The target is a bacterial DUF1905 domain-containing protein, and the sequence used here may be a single domain of it. The site spans strand residues near the N-terminus and neighbouring loops, with both hydrophobic and charged side chains. The binder is a nanobody, numbered sequentially along its chain rather than by an antibody scheme. All structures and binding effects described here are computed predictions, not experimental measurements.

Target sequence: MTSQKIKFQAKLLKNPDMDASYIEIPFDVEALFGKKRVLVDVLIDGFSYHGQLVRMKTECHILGVRREIRKSINKTYGDTVNIELKERIK

Starting nanobody sequence: EVQLVESGGGLVQPGGSLRLSCAASGRTINFYLYGWFRQAPGKGRELVASILVKTGTKYYPDSVEGRFTISRDNAKRMVYLQMNSLRAEDTAVYYCAAESLTPGGETIKYWGQGTQVTVSS

The two are predicted to dock like this:
């Protein structure tokens, strides 16, 4: 099954409680996917990983970016990253 | 109490341009996300542009990328959709949407009544 690939740029933000980062999702996730939590295949600056779009005590949905991923793309907090998302259908 | 009102729709030739406006009226609410959606006859509602209020970060699907631009005027609580290089496939009712949070952390979504855009040769 083929899902729509979604592309955008986002700023890499620091999670204040841990050595991890996240990005803010610039669209209505429920409107696009029909779900409040969405498993996704992610390309971040060409690096591939599995993530989840969630909204937890935040205004917008977010996507976590673990420390090892951030280091693999040689980026730091405040930098802009290029994101491609595709819904992961089990 | 809170209303979103779209304007600027109309009839335009292929290749033409239109600028849609969306005004928020009524009680002041802090929106964190605006979006423009469209719905053509017999089709589902489709997101065509969105913008995060705080950062100005924008999203467009491939179908309109490079042709549509979302923007906003924070002071006026206005959101715009500039539509260039219009095609027959862009014919639809266009809706403005905005999202806020309740004190309890739940999302509230507001919709406008829609404005018709017709692209006809």
């Amino acid at each position: 099954m083929t899902s729509q690939k979604i592309k955008f740029q986002a700023k890499l933000l620091k999670n204040p409680d841990m050595d991890a980062s996240y990005i803010e999702i610039p669209f209505d996730v429920e409107a696009l996917f029909g779900k409040k939590r969405v498993l996704v295949d992610v390309l971040i600056d060409g690096f591939s990983y599995h993530g989840q779009l969630v909204r937890m005590k935040t205004e917008c949905h977010i996507l976590g970016v673990r420390r090892e991923i951030r280091k693999s793309i040689n980026k730091t907090y405040g930098d802009t990253v290029n994101i491609e998302l595709k819904e992961r259908i089990k | 109490e809170v209303q979103l009102v779209e304007s600027g729709g109309g009839l335009v030739q292929p290749g033409g341009s239109l600028r849609l406006s969306c005004a928020a009226s009524g009680r002041t609410i802090n929106f964190y996300l605006y979006g423009w959606f469209r719905q053509a006859p017999g089709k589902g509602r489709e997101l065509v542009a969105s913008i995060l209020v705080k950062t100005g970060t924008k999203y467009y699907p491939d179908s309109v990328e490079g042709r549509f631009t979302i923007s906003r005027d924070n002071a006026k609580r206005m959101v715009y959709l500039q539509m260039n290089s219009l095609r027959a496939e862009d014919t639809a009712v266009y809706y403005c949407a905005a999202e806020s949070l309740t004190p309890g952390g739940e999302t509230i979504k507001y919709w406008g009544q829609g404005t018709q855009v017709t692209v006809s040769s």

Each mutant is compared with the reference, the best design up to that point, which is initially the starting nanobody. Replacements are always in the binder.

The first mutant has leucine in place of Tyr32 (CDR1) and glycine in place of Ser50 (CDR2). Tyr32 lies against target Glu59 and Cys60 and hydrogen-bonds to the Glu59 backbone, while Ser50 bonds to the backbone of target Pro26 and touches Phe27. Predicted binding is reduced, and no reliable pose emerges. Losing an aromatic ring and both hydrogen bonds may be responsible, but the two replacements cannot be separated.

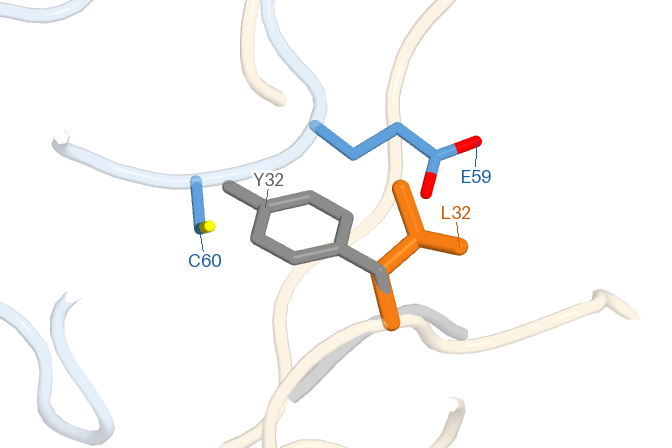
Leucine in place of Tyr32 near target Glu59 and Cys60, with the old side chain gray, the new one orange and target residues blue. These views use one predicted model apiece and draw its polar contacts as dashes; the text goes by what most predictions agree on, which may be fewer bonds.

The next mutant combines aspartate in place of Ser50 with phenylalanine in place of Leu101, a CDR3 residue resting on target Glu59. Predicted binding is greatly reduced. The complex cannot be placed with confidence. One possible cause is that aspartate, normally charged, cannot donate a hydrogen bond to a backbone carbonyl as serine can.

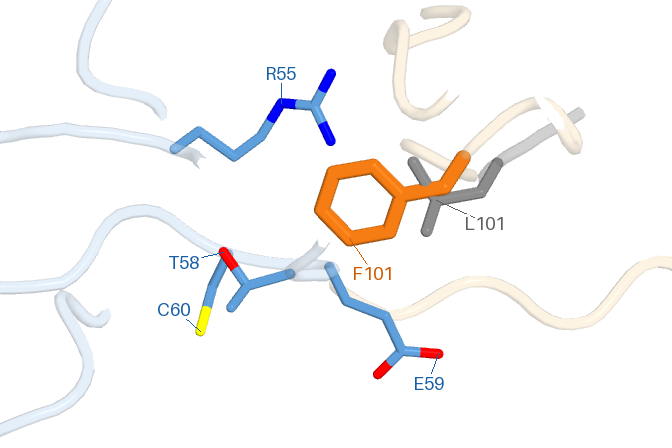
Phenylalanine in place of Leu101, overlaid on the reference pose, with target Arg55, Thr58, Glu59 and Cys60.

Phenylalanine in place of Leu52 is paired with tyrosine in place of Leu101. Leu52, in CDR2, nestles among target Glu24, Pro26 and Cys60, and Leu101 meets Glu59. A large reduction in predicted binding follows, again without a dependable pose. Either ring could be too bulky for its surroundings.

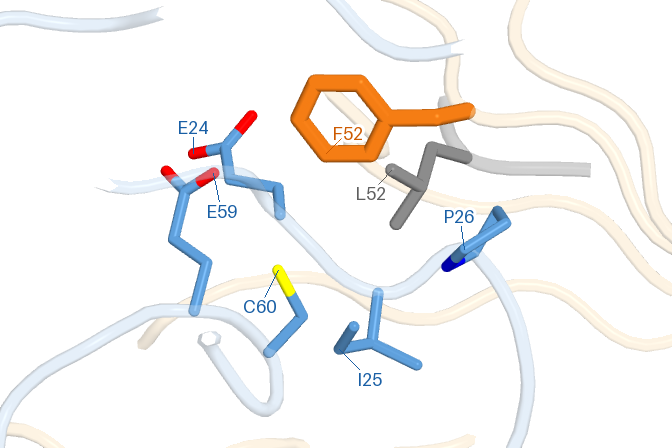
Phenylalanine in place of Leu52, with target Glu24, Ile25, Pro26, Glu59 and Cys60.

Another mutant carries phenylalanine in place of Tyr59 (CDR2) and isoleucine in place of Gly105 (CDR3). Tyr59 covers target Ile6, Pro26, Phe27 and Leu32, and the Gly105 backbone bonds to target Arg55. Predicted binding is essentially unchanged, so the reference stands. Phe59 keeps its predecessor's partners except Leu32, Ile105 makes no lasting contact, and binder Tyr32 loses its hydrogen bond. The lost interactions appear dispensable, unless opposing effects cancel.

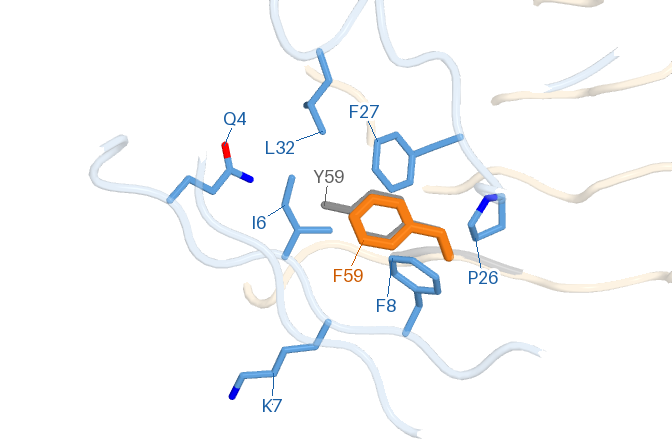
Phenylalanine in place of Tyr59, with target Gln4, Ile6, Lys7, Phe8, Pro26, Phe27 and Leu32.

Leucine in place of Ile51, which only grazes target Pro26, is tested with tyrosine in place of Leu101, next to target Glu59. This leaves predicted binding about the same. Leu51 remains marginal, Tyr101 reaches target Thr58 as well as Glu59, and binder Lys109 gains a salt bridge to target Glu30. Because Tyr101 is tolerated here, Phe52 becomes the likelier cause of the earlier loss.

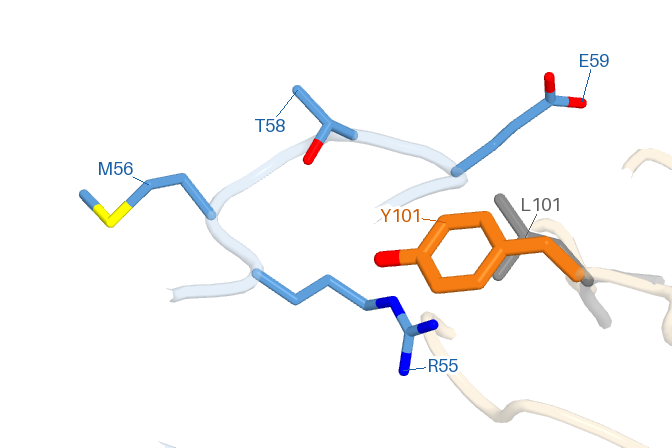
Tyrosine in place of Leu101, with target Arg55, Met56, Thr58 and Glu59.

The following mutant has phenylalanine in place of Leu33 (CDR1) and tryptophan in place of Glu99 (CDR3). Leu33 contacts target Phe27 and Asp28, and Glu99 sits against Asp28 despite their shared negative charge. Predicted binding is reduced. Trp99 still meets Asp28, but Phe33 merely brushes Pro26 and Phe27. Binder Phe37 and Ser50 also lose their packing against target Ala31 and Phe27, respectively. The added bulk may loosen the fit enough to outweigh any relief of charge repulsion.

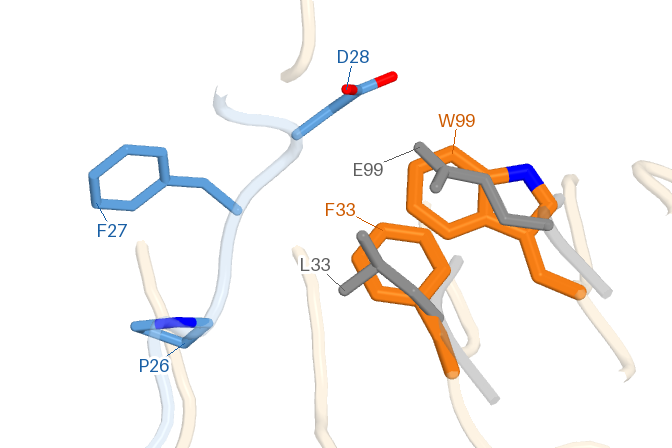
Phenylalanine in place of Leu33 and tryptophan in place of Glu99, with target Pro26, Phe27 and Asp28.

Phenylalanine in place of Tyr32 is examined alone, removing the hydroxyl from the ring beside target Glu59 and Cys60. Predicted binding is improved, and this mutant becomes the reference. Phe32 rests on Glu59 without the backbone hydrogen bond, and binder Thr107 loses its bond to target Arg55. The contacts do not explain the gain, though a partly buried hydroxyl can cost more in lost hydration than its bond repays.

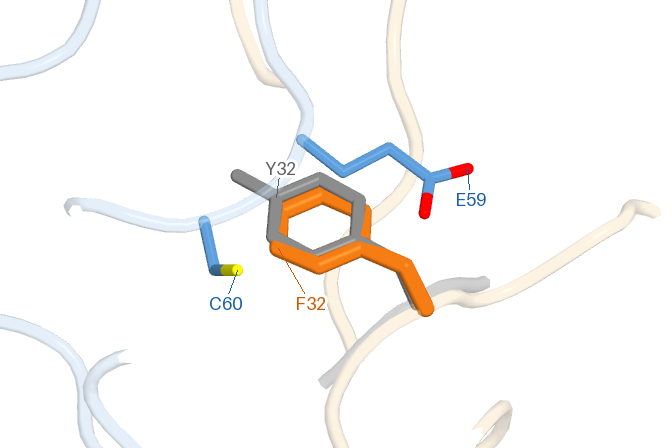
Phenylalanine in place of Tyr32, with target Glu59 and Cys60.

Tryptophan in place of Ser50 is then combined with tyrosine in place of Thr57. Both original CDR2 residues engage target Pro26, the serine through its backbone hydrogen bond and the threonine by packing. Predicted binding is sharply reduced. No trustworthy pose is found, plausibly because two large rings crowd a surface that small side chains approach closely.

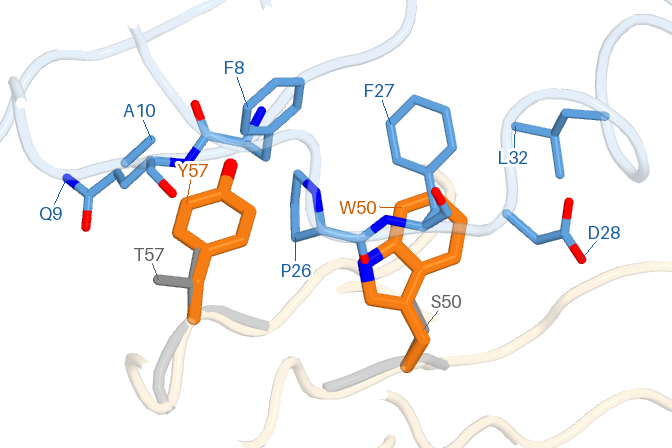
Tryptophan in place of Ser50 and tyrosine in place of Thr57, overlaid on the reference pose, with target Phe8, Gln9, Ala10, Pro26, Phe27, Asp28 and Leu32.

Serine in place of Thr57, which lies on target Pro26, is accompanied by lysine in place of Glu99, the acidic neighbour of target Asp28. The pair improves predicted binding, and both replacements enter the reference. Ser57 hydrogen-bonds to the backbone of target Gln9, Lys99 packs against Asp28 and forms a salt bridge with it, and binder Thr107 now touches target Arg55. Turning repulsion into attraction is a plausible source of the gain, although the new hydrogen bond may also contribute.

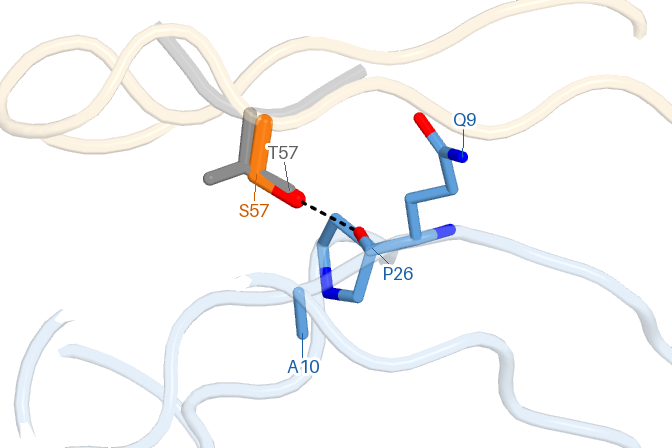
Serine in place of Thr57, with target Gln9, Ala10 and Pro26.

The next mutant places methionine in place of Ser50, by target Pro26 and Phe27, and valine in place of Leu52, by target Glu24, Pro26 and Cys60. Here predicted binding is strongly reduced, and the pose is uncertain. Methionine lacks the serine hydroxyl and needs more room, while valine may be too short to fill the space leucine occupies. Either could account for the result.

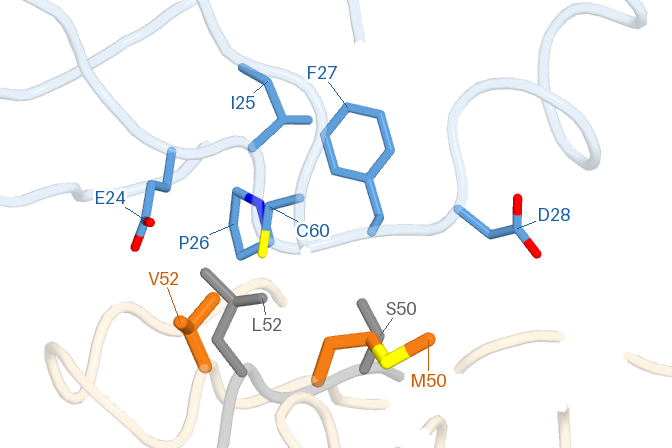
Valine in place of Leu52 and methionine in place of Ser50, with target Glu24, Ile25, Pro26, Phe27, Asp28 and Cys60.

Tryptophan in place of Ser50, the hydrogen-bond partner of target Pro26, is now tested by itself. Predicted binding is reduced. Trp50 touches target Phe27 but forms no bond to Pro26. Binder Leu33 parts from target Phe27 and Asp28, and binder Phe37 from target Ala31, while binder Thr55 and Ser57 pick up target Leu13 and Pro26, respectively. The ring seems to shift the nanobody, and the new contacts do not appear to compensate.

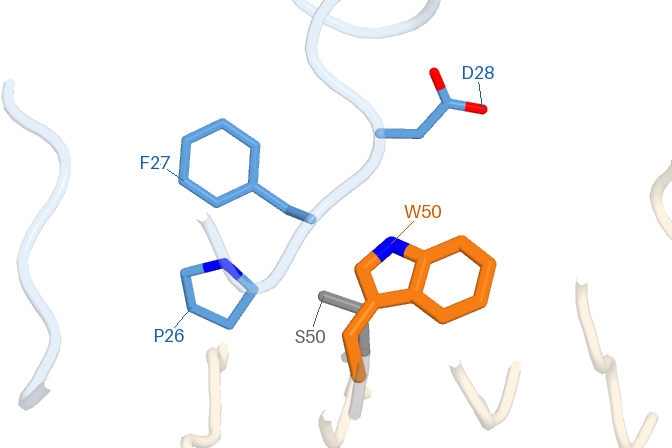
Tryptophan in place of Ser50, with target Pro26, Phe27 and Asp28.

Arginine in place of Lys54 and alanine in place of Lys58 both alter CDR2. Lys54 has no persistent partner, and Lys58 only skims target Phe8 and Pro26. Predicted binding is improved, making this the new reference. Arg54 forms a salt bridge with target Glu24, and Ala58 lightly touches Phe8, Gln9 and Pro26. Binder Phe37, Ser50 and Thr107 lose some packing. Arginine's broad guanidinium group suits a carboxylate and may explain the gain, but neither replacement is tested alone.

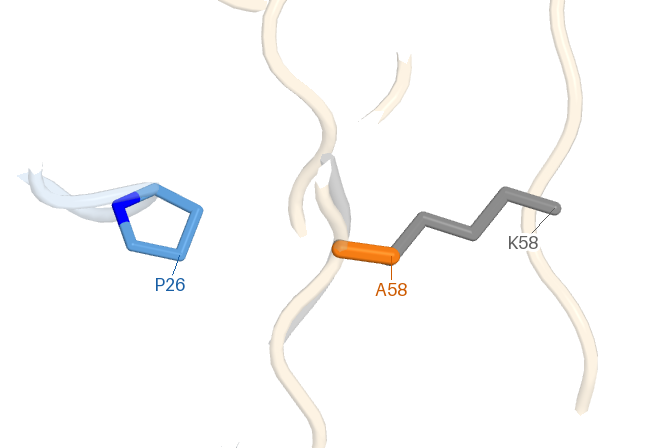
Alanine in place of Lys58, with target Pro26.

Threonine in place of Phe32 removes the ring that, in the current reference, lies across target Glu59 and Cys60. The reduction in predicted binding is large. Thr32 retains only Glu59, and a salt bridge gained between binder Lys109 and target Asp28 does not make up the difference. A short polar side chain probably covers too little of this loop.

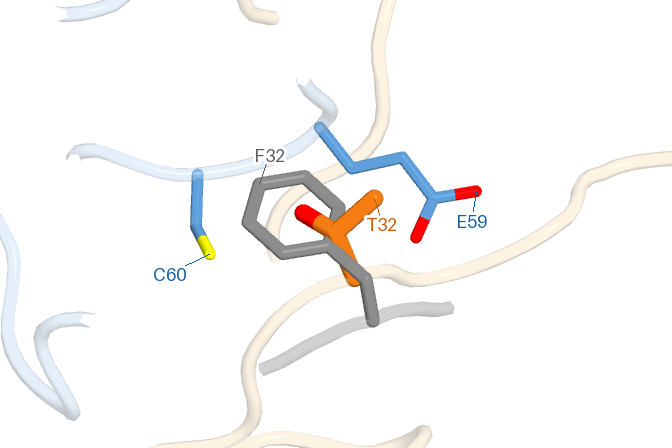
Threonine in place of Phe32, with target Glu59 and Cys60.

Isoleucine in place of Ser50, which bonds to the target Pro26 backbone, is paired with arginine in place of Lys109, a CDR3 residue now only loosely touching target Asp28. Predicted binding is much reduced. Arg109 bridges to Asp28, but Ile50 meets Pro26 without a hydrogen bond. Binder Leu33 also leaves target Phe27, and binder Lys99 no longer packs on Asp28. The branched side chain at position 50 is the likelier cause, given the earlier results there.

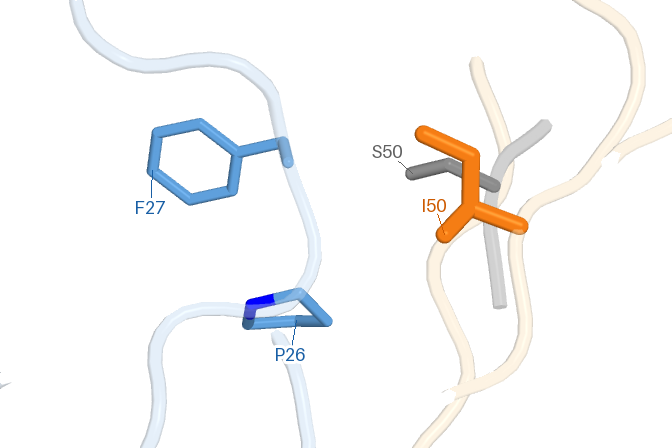
Isoleucine in place of Ser50, with target Pro26 and Phe27.

A further mutant has leucine in place of Phe32, over target Glu59 and Cys60, and phenylalanine in place of Gly105, whose backbone bonds to target Arg55. Predicted binding is reduced by a wide margin. Leu32 loses Cys60, and Phe105 hardly reaches Arg55. Binder Leu33, Leu52 and Lys109 gain contacts with target Pro26, Ile25 and Asp28, respectively. Since an earlier mutant tolerates losing Gly105, the missing ring at position 32 is the stronger suspect.

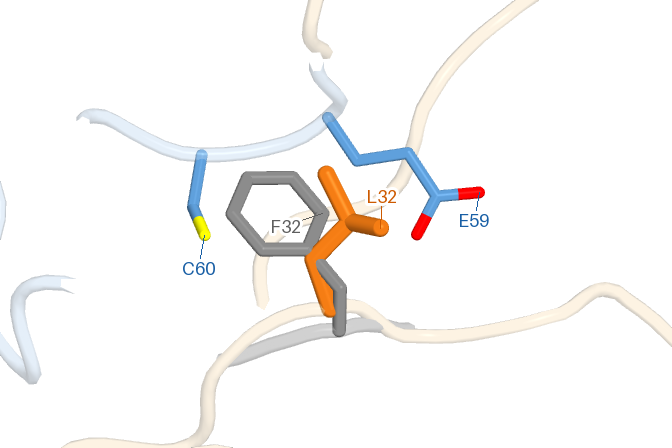
Leucine in place of Phe32, with target Glu59 and Cys60.

Tryptophan in place of Leu101 enlarges a side chain that currently contacts target Thr58 and Glu59. Predicted binding is reduced. Trp101 keeps both partners and adds target Lys57, while binder Leu52 gains target Ile25. These contacts offer no explanation for the loss, and they show that touching more of the target need not help.

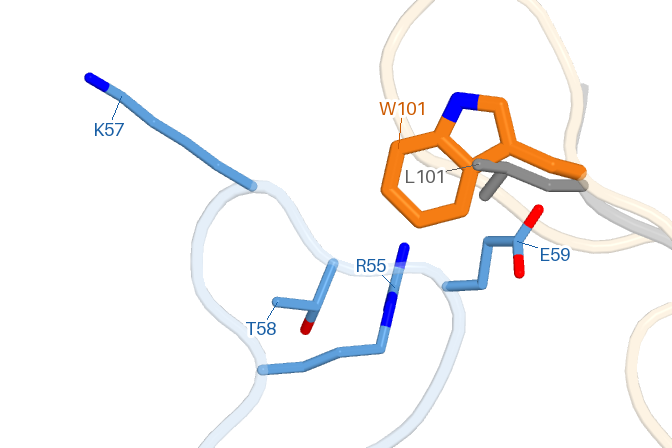
Tryptophan in place of Leu101, with target Arg55, Lys57, Thr58 and Glu59.

Serine in place of Tyr59 takes the ring away from target Ile6, Pro26 and Phe27. Predicted binding is effectively unchanged, and the reference is kept. Ser59 touches target Phe8 and bonds to the Pro26 backbone. In the framework, binder Phe37 regains target Ala31, and binder Leu47 meets target Ile6 and bonds through its backbone to Gln4. Binder Phe32 and Leu52 lose target Cys60 and Glu24, respectively. The interface appears to resettle, with gains offsetting losses.

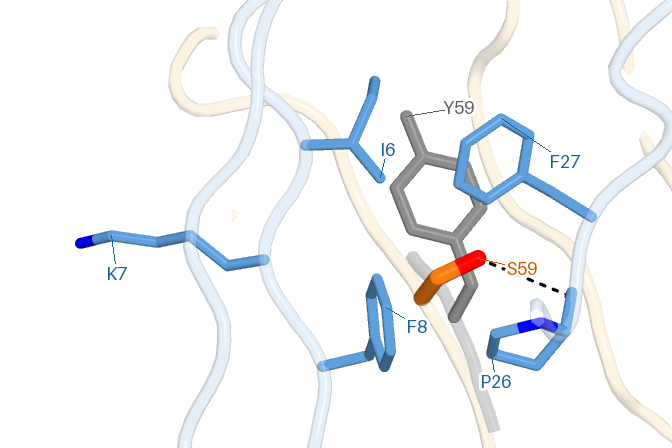
Serine in place of Tyr59, with target Ile6, Lys7, Phe8, Pro26 and Phe27.

Alanine in place of Ser50 is combined with glutamine in place of Arg54. The serine bonds to the target Pro26 backbone, and the arginine pairs with target Glu24. Together the replacements reduce predicted binding. Ala50 touches target Phe27, Gln54 finds no stable partner, and binder Phe37, Thr107 and Lys109 recover earlier contacts. The lost hydrogen bond and salt bridge probably matter, although their shares are unknown.

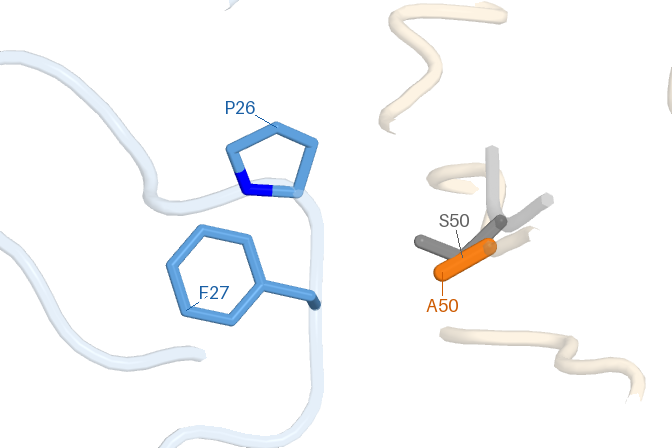
Alanine in place of Ser50, with target Pro26 and Phe27.

The best design overall is the reference carrying Phe32, Arg54, Ser57, Ala58 and Lys99. Its predicted binding is greatly improved over the starting nanobody, and its interface is modelled with confidence.

Final nanobody sequence: EVQLVESGGGLVQPGGSLRLSCAASGRTINFFLYGWFRQAPGKGRELVASILVRTGSAYYPDSVEGRFTISRDNAKRMVYLQMNSLRAEDTAVYYCAAKSLTPGGETIKYWGQGTQVTVSS

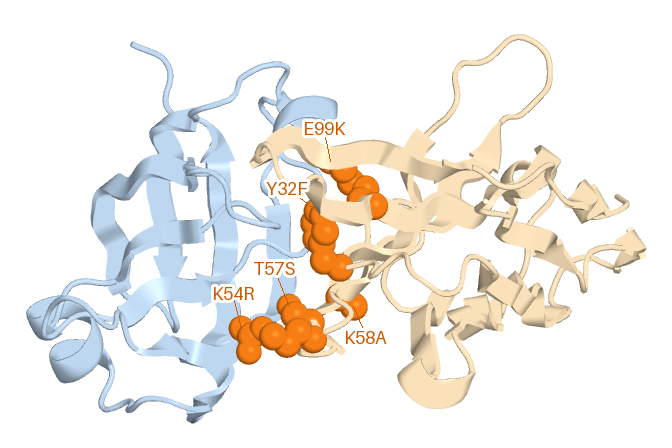
The final complex, with the target pale blue, the binder pale orange and side chains that differ from the start shown as orange spheres.

The predictions favor a close fit around target Pro26 and Phe27. Binder position 50 is best left as serine, small and bonded to the Pro26 backbone, since every mutant altering it has reduced predicted binding. Leu52 and Leu33 supply moderately sized hydrophobic side chains on either side, though their alternatives appear only in paired replacements. Over target Glu59 and Cys60, position 32 favors an aromatic ring, with phenylalanine preferred to tyrosine.

The acidic target residues appear to want positive partners, with Arg54 facing Glu24 and Lys99 facing Asp28, while Ser57 offers a hydroxyl to the Gln9 backbone. Position 59 is comparatively permissive, and position 101 accommodates leucine or tyrosine. The predictions argue against bulk at position 50, nonaromatic residues at 32, tryptophan at 101 and, less directly, a negative charge beside target Asp28.